A binder for this site on bacterial isopentenyl-diphosphate delta-isomerase faces a mixed chemical problem. Nonpolar side chains lie among charged groups and exposed strand backbone, so it must cover greasy surface while finding partners for the polar groups it takes out of water.

Target sequence: MAEKVKDTSTIGTDFVVLVDEDDRVLGTMGKMEAHEKGLLHRAFSVLLYNDAGEMLIQKRAAGKYHTPGLWANACCSHPRAGEGVLDAASRRLREELGIEIPPDALRSGGSFIYRASFDNGLTEHEFDTMVIGRFNGDVIRFNPQEVDAVNWISMEALKALVKEKPERFTPWFMEILKRL

Starting minibinder, 93 residues: MELTLEELAAGLFSYLSNAELRKKVEKKLGGKPKNWSAAKDFIAKKFGGKIDQLEASEILQKMPVEEREKAFEEALKESKKNPELSEILEKLI

Structure prediction before any mutation:
Amino acid sequence: MAEKVKDTSTIGTDFVVLVDEDDRVLGTMGKMEAHEKGLLHRAFSVLLYNDAGEMLIQKRAAGKYHTPGLWANACCSHPRAGEGVLDAASRRLREELGIEIPPDALRSGGSFIYRASFDNGLTEHEFDTMVIGRFNGDVIRFNPQEVDAVNWISMEALKALVKEKPERFTPWFMEILKRL
Amino acid sequence: MELTLEELAAGLFSYLSNAELRKKVEKKLGGKPKNWSAAKDFIAKKFGGKIDQLEASEILQKMPVEEREKAFEEALKESKKNPELSEILEKLI
């Protein structure tokens, strides 16, 4: 059987939702192709805070295609076709970090368009929605294929480290921090 | 298991970043500090700035979960033998 069938499965991670600059759906495309062509697609970045006002950050696993080994917000990913951004954020928090936060405990923190080209020939061009959540539990069992380390950090300390050692952080995370 | 000062500092940093382990310290120390991030920065400075809290988190994430809890308990035990570590823990209360 040829593998040409459209697939709207909630388990698949092969497709992204193409959008215009107003976040209107234009269609879907294979994730790798969208990044190869630099096409604008829907994405989200999760920002988690604890009661002390610290942000959860992660160090991206060494095996990732984009910015391996760099520090970023709690998680970033793409909603599937027909998947709401908050539902997608809840799903990826569980998959990457083992964090259980239902979608109705998350909220949108606004959106921005992000574009960057990387040395591996891929381009991120994202309509990126910031997703805000509160979490006071432990990140004990993150997925080691996605994440190498986690840390809760105050915003003061984070901004100081970004200023001192910007090369340790992903470019999109620095863009997010400018908007906070 | 024998821990360097860097590993003890990393244990405290990872501990101070982990809510469950924070509760264990609060219980052991008889109170909770007002600002955990300041405590982590203070610890980094007391060890001469050789590691920061991100480096500490990376070191501890290479340990199995059981060994991270054990490293933290060892850090508490060794605090009396290390005046700088003891001073830091006392200021958290």

Nothing here is measured in the laboratory: all structures and effects on binding are computed predictions. The starting minibinder is the first current lead, and every change is made in the binder.

## Design 1

What follows from S to N at position 17, L to H at position 54 and E to A at position 58?

Prediction: The design scores below the current lead and is dropped. Beforehand, binder S17 hydrogen-bonds to target N151, binder L54 rests against target W71, L161 and F169, and binder E58 forms a salt bridge with target K59. The variant has no reliable placement, and the three effects cannot be separated.

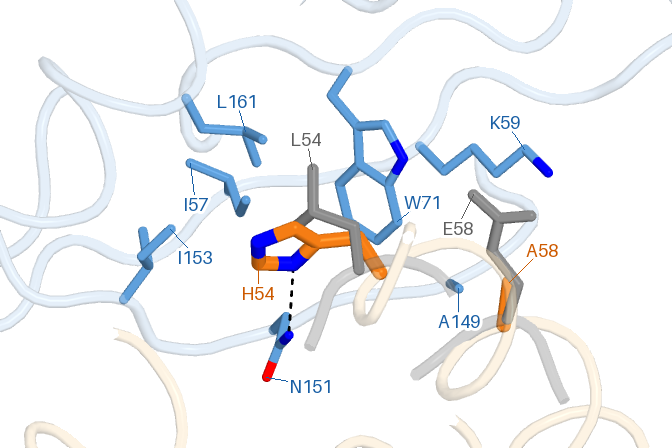
L to H at position 54 and E to A at position 58 near target K59, W71 and L161, with old side chains gray, new ones orange and target residues blue. Each close-up shows one of several predicted models, with close polar atoms joined by dashes; only those that persist from model to model count as bonds in the text.

## Design 2

What about S to N at position 17 alone?

Prediction: This change is predicted to be advantageous and is kept. Both side chains hydrogen-bond from helix 1 to target N151, so the contacts do not explain the gain. Design 1's loss probably comes from its other changes.

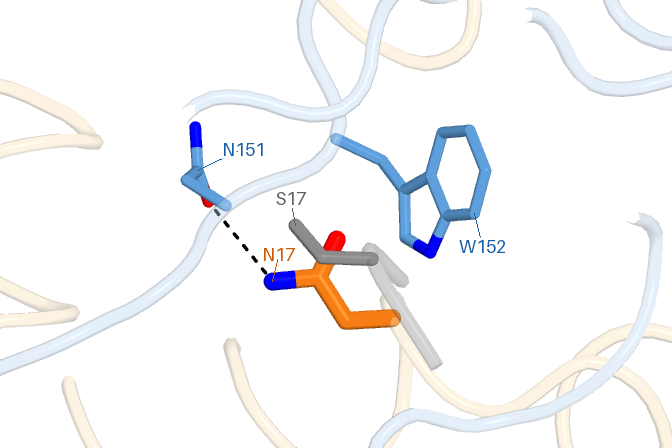
S to N at position 17, beside target N151 and W152.

## Design 3

How do E to Q at position 7 and L to F at position 60 fare?

Prediction: The design scores above the current lead and replaces it. Neither position touches the target steadily, before or after. Binder Q61 gains a hydrogen bond to the backbone of target V150 while leaving target F142, suggesting an indirect effect.

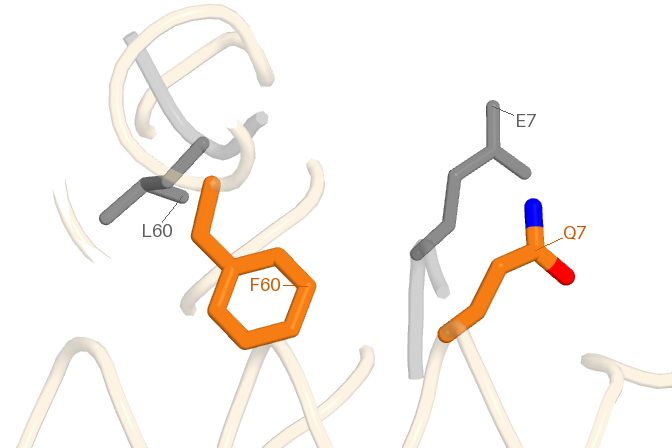
E to Q at position 7 and L to F at position 60, with the old binder overlaid on the new pose and no target residue nearby.

## Design 4

What happens with N to H at position 18 and D to R at position 52?

Prediction: The pair is strongly damaging and is discarded. In the current lead, these loop residues hydrogen-bond to target D138 and form a salt bridge with target R168, respectively. The variant's placement is uncertain, but arginine facing target R168 could turn attraction into repulsion.

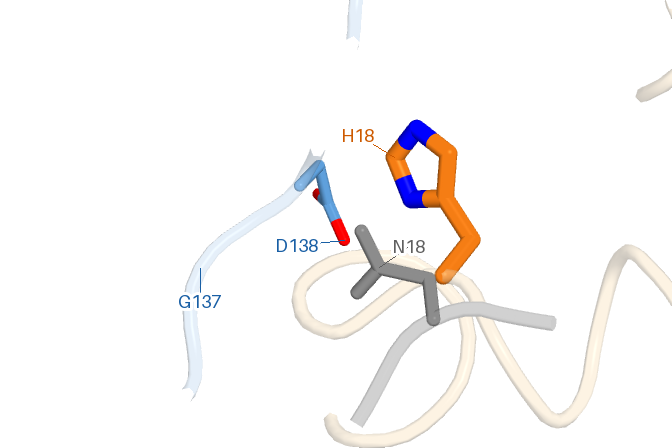
N to H at position 18, near target G137 and D138.

## Design 5

What comes of N to S at position 17, E to K at position 20 and Q to P at position 53?

Prediction: This design scores far below the current lead, which stays. No dependable complex emerges. Binder Q53 normally hydrogen-bonds to target N151; proline cannot supply that bond and may disturb helix 4. Undoing the favorable change at position 17 may add to the cost, while binder E20 only grazes target N136.

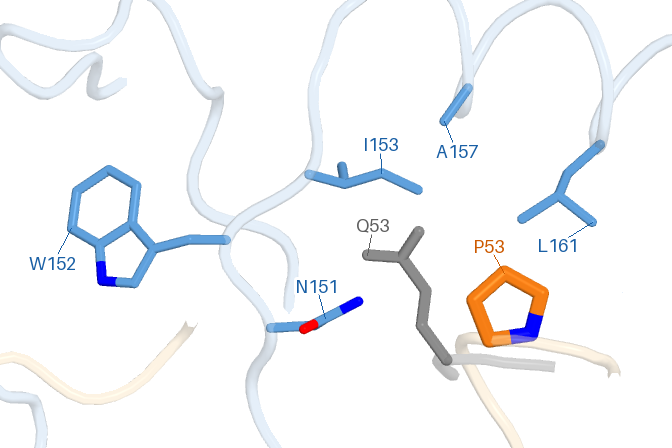
Q to P at position 53, near target N151 and I153.

## Design 6

How does the binder respond to N to S at position 18, E to K at position 20 and L to I at position 76?

Prediction: The combination is advantageous and becomes the current lead. Binder S18 keeps the hydrogen bond to target D138, and binder K20 adds one through its backbone. Replacing a negative charge near that aspartate may help, though no change is isolated. Position 76 makes no lasting target contact.

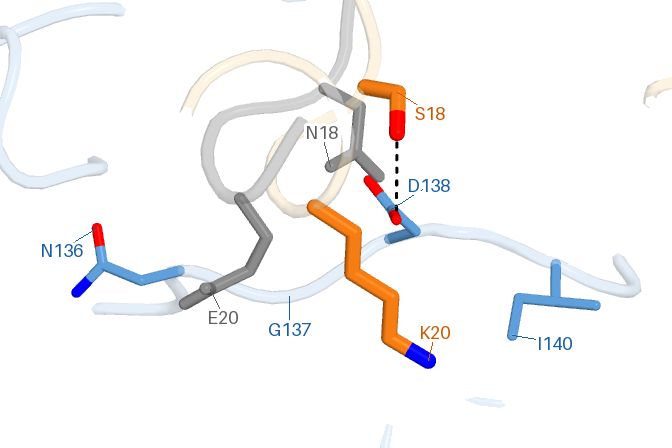
N to S at position 18 and E to K at position 20, near target N136, G137 and D138.

## Design 7

What do D to Y at position 52, L to V at position 54 and S to D at position 57 do?

Prediction: They score far below the current lead and are left behind. The binder cannot be placed with confidence. Plausibly, tyrosine forfeits the salt bridge to target R168, valine reaches less of the nonpolar patch, and aspartate brings a charge against target N151.

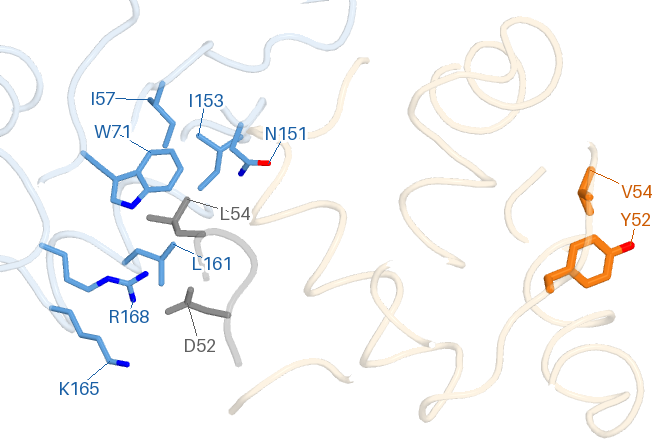
L to V at position 54 and D to Y at position 52, overlaid on the earlier pose near target W71, L161 and R168.

## Design 8

Where do A to S at position 19 and S to N at position 37 leave the design?

Prediction: It scores below the current lead and is not kept. Binder S19 adds a hydrogen bond to target D138, although binder S18 and K20 lose theirs. In helix 3, binder N37 lacks serine's bonds to target E54 and the target S154 backbone, a possible source of the loss.

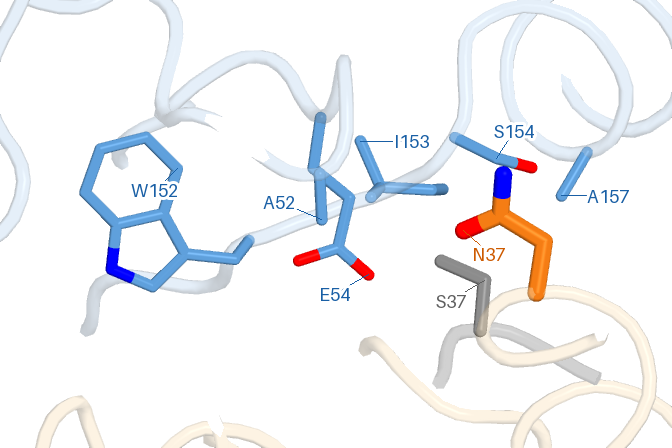
S to N at position 37, near target E54 and S154.

## Design 9

What results from F to L at position 13, R to P at position 22 and L to A at position 54?

Prediction: The set is severely damaging and is dropped. It yields no trustworthy pose. Binder F13 only brushes target N151, but proline removes a salt bridge to target E54 and may distort helix 2, while alanine gives up most of leucine's surface.

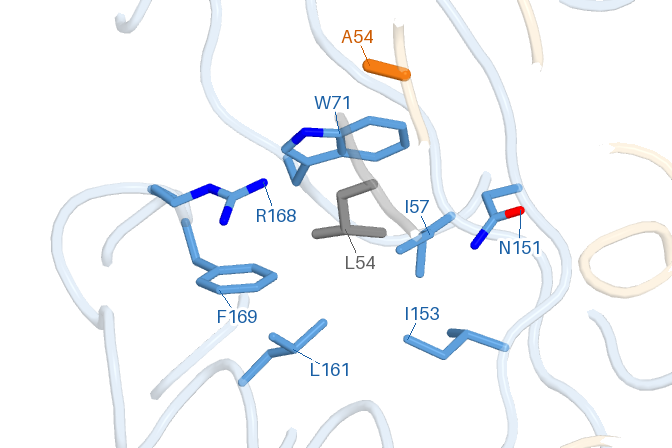
L to A at position 54, overlaid on the earlier pose near target I57, W71 and F169.

## Design 10

How do W to N at position 36 and L to W at position 54 compare?

Prediction: The current lead scores far above this variant and remains. Binder W36 lightly touches target A52 and E54, whereas binder L54 is closely surrounded. Tryptophan may be too bulky there, though the complex is too uncertain to show it.

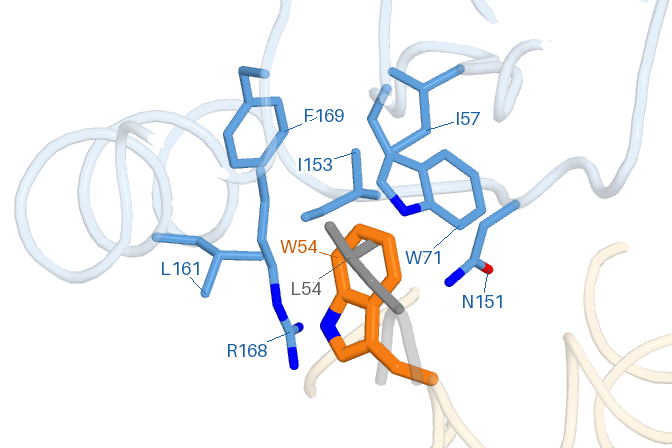
L to W at position 54, among target I57, W71, L161 and F169.

## Design 11

What is the effect of A to N at position 19 and Q to K at position 53?

Prediction: It is highly damaging, and neither change is kept. Binder N19 gains hydrogen bonds to target N50 and G137. Binder K53, however, loses glutamine's bond to target N151 and its contact with target I153, touching target L161 instead. Extra bonds in one place need not offset losses elsewhere.

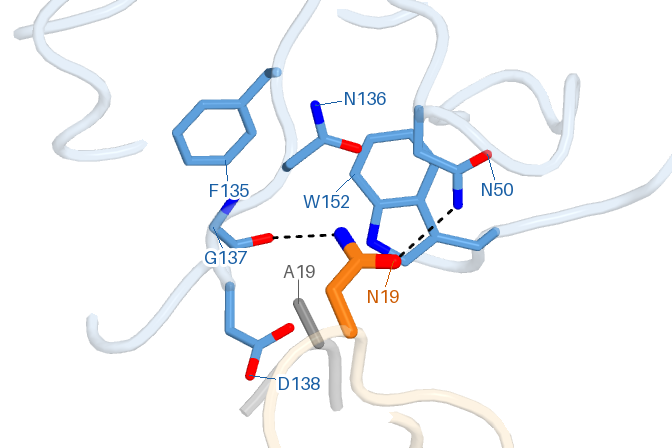
A to N at position 19, near target N50, G137 and D138.

## Design 12

What does L to A at position 54 do by itself?

Prediction: It scores far below the current lead and is rejected. Leucine contacts target I57, W71, N151, L161, R168 and F169; with alanine, no convincing pose remains. A methyl group is probably too small to fill this patch, which could suffice to explain design 9.

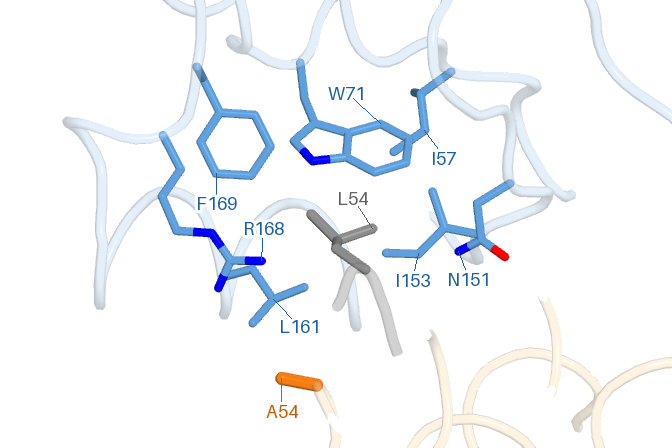
L to A at position 54, overlaid on the earlier pose near target W71, L161 and F169.

## Design 13

What about L to K at position 8 with A to S at position 19?

Prediction: The pair scores above the current lead and is carried forward. Position 8 has no steady target contact either way. Binder S19 holds target D138 through both backbone and side chain, while binder S18 and K20 lose their bonds to it and binder R22 loses its salt bridge. Serine also appears in the lower-scoring design 8, so the accompanying changes seem to matter.

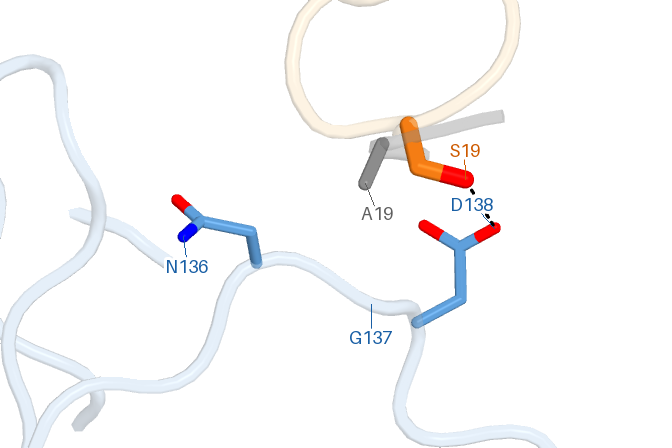
A to S at position 19, beside target G137 and D138.

## Design 14

How does E to L at position 58 fare?

Prediction: The change is very damaging and is set aside. Glutamate in helix 4 forms a salt bridge with target K59 and a hydrogen bond with target W71. Leucine merely leans against that lysine, suggesting that this spot needs polar pairing.

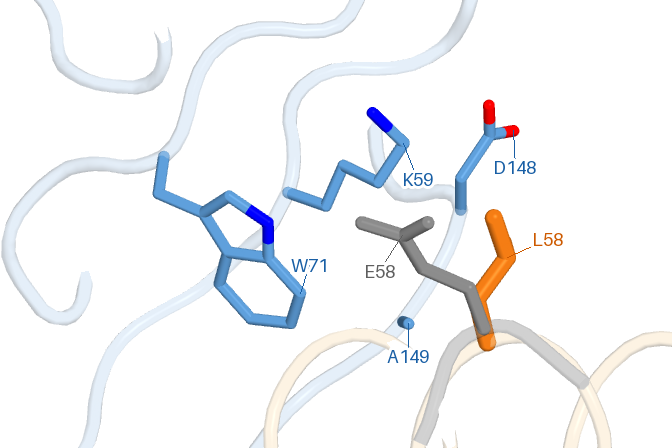
E to L at position 58, beside target K59 and W71.

## Design 15

What follows from N to T at position 17 and Q to P at position 53?

Prediction: The design scores far below the current lead and is dropped. Both original amides hydrogen-bond to target N151, and the variant finds no reliable position. As in design 5, both sites change, so proline alone cannot be blamed.

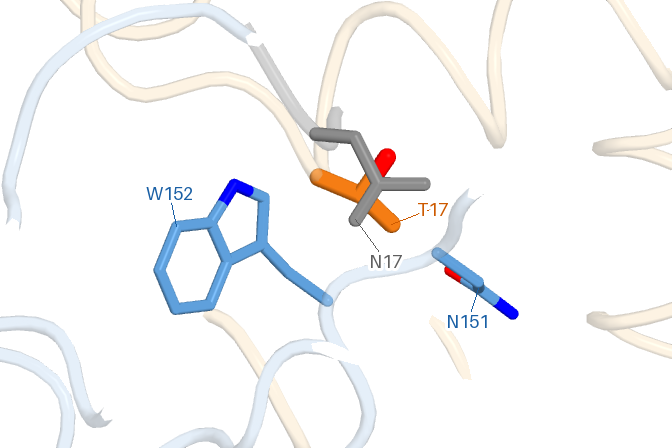
N to T at position 17, near target N151 and W152.

## Design 16

What happens with K to N at position 32, K to W at position 40 and Q to M at position 61?

Prediction: Together they are strongly damaging, so the current lead stands. Binder M61 still touches target F142 and A149, but binder N32 loses contact with target D51. Binder W40 loses lysine's salt bridge to target E54 and bond to the target W152 backbone, plausibly the larger cost.

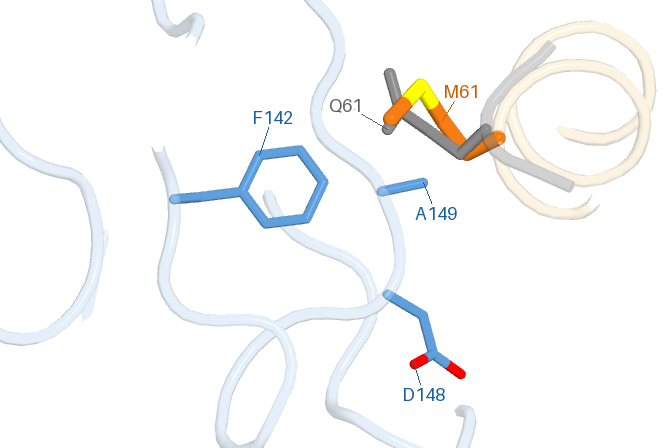
Q to M at position 61, near target F142 and A149.

## Design 17

What does R to Y at position 22 do?

Prediction: It scores far below the current lead and is not kept. Arginine skims target N50, N136 and G137, while tyrosine lies against target D51. Binder W36 and D41 lose contacts with target A52 and S154, respectively. Lost charge or a shifted fit may contribute, but the contacts hardly explain so large a drop.

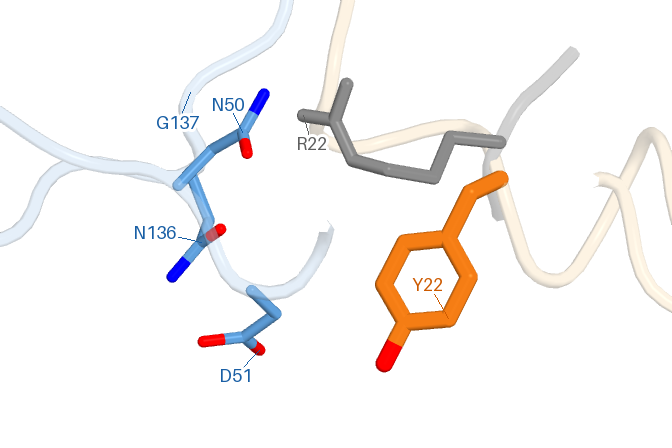
R to Y at position 22, near target N50, D51 and N136.

## What the target wants

Design 13 is the best overall, scoring far above the start with a confidently predicted interface.

Its sequence: MELTLEQKAAGLFSYLNSSKLRKKVEKKLGGKPKNWSAAKDFIAKKFGGKIDQLEASEIFQKMPVEEREKAFEEAIKESKKNPELSEILEKLI

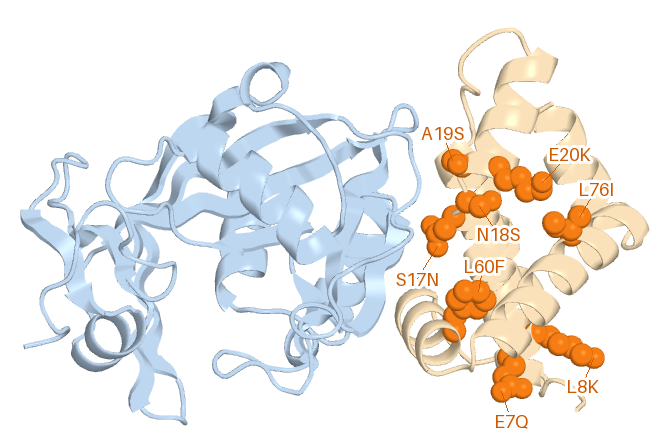
The final complex, with the target pale blue, the binder pale orange and side chains that differ from the start as orange spheres.

The predictions favor a medium-sized nonpolar anchor ringed by polar partners. Single changes support binder L54 in the patch around target W71, L161 and F169, acidic binder E58 beside target K59, the amide of binder N17 at target N151, and arginine over tyrosine at position 22.

Combined changes suggest, less firmly, keeping binder Q53 at target N151, binder D52 opposite target R168, binder K40 opposite target E54, serine at position 37 and small polar residues near target D138. The predictions disfavor shrinking binder L54 or putting leucine at position 58, and probably also a bulky ring at position 54, reversed charge at position 52 and proline in the contacting helices.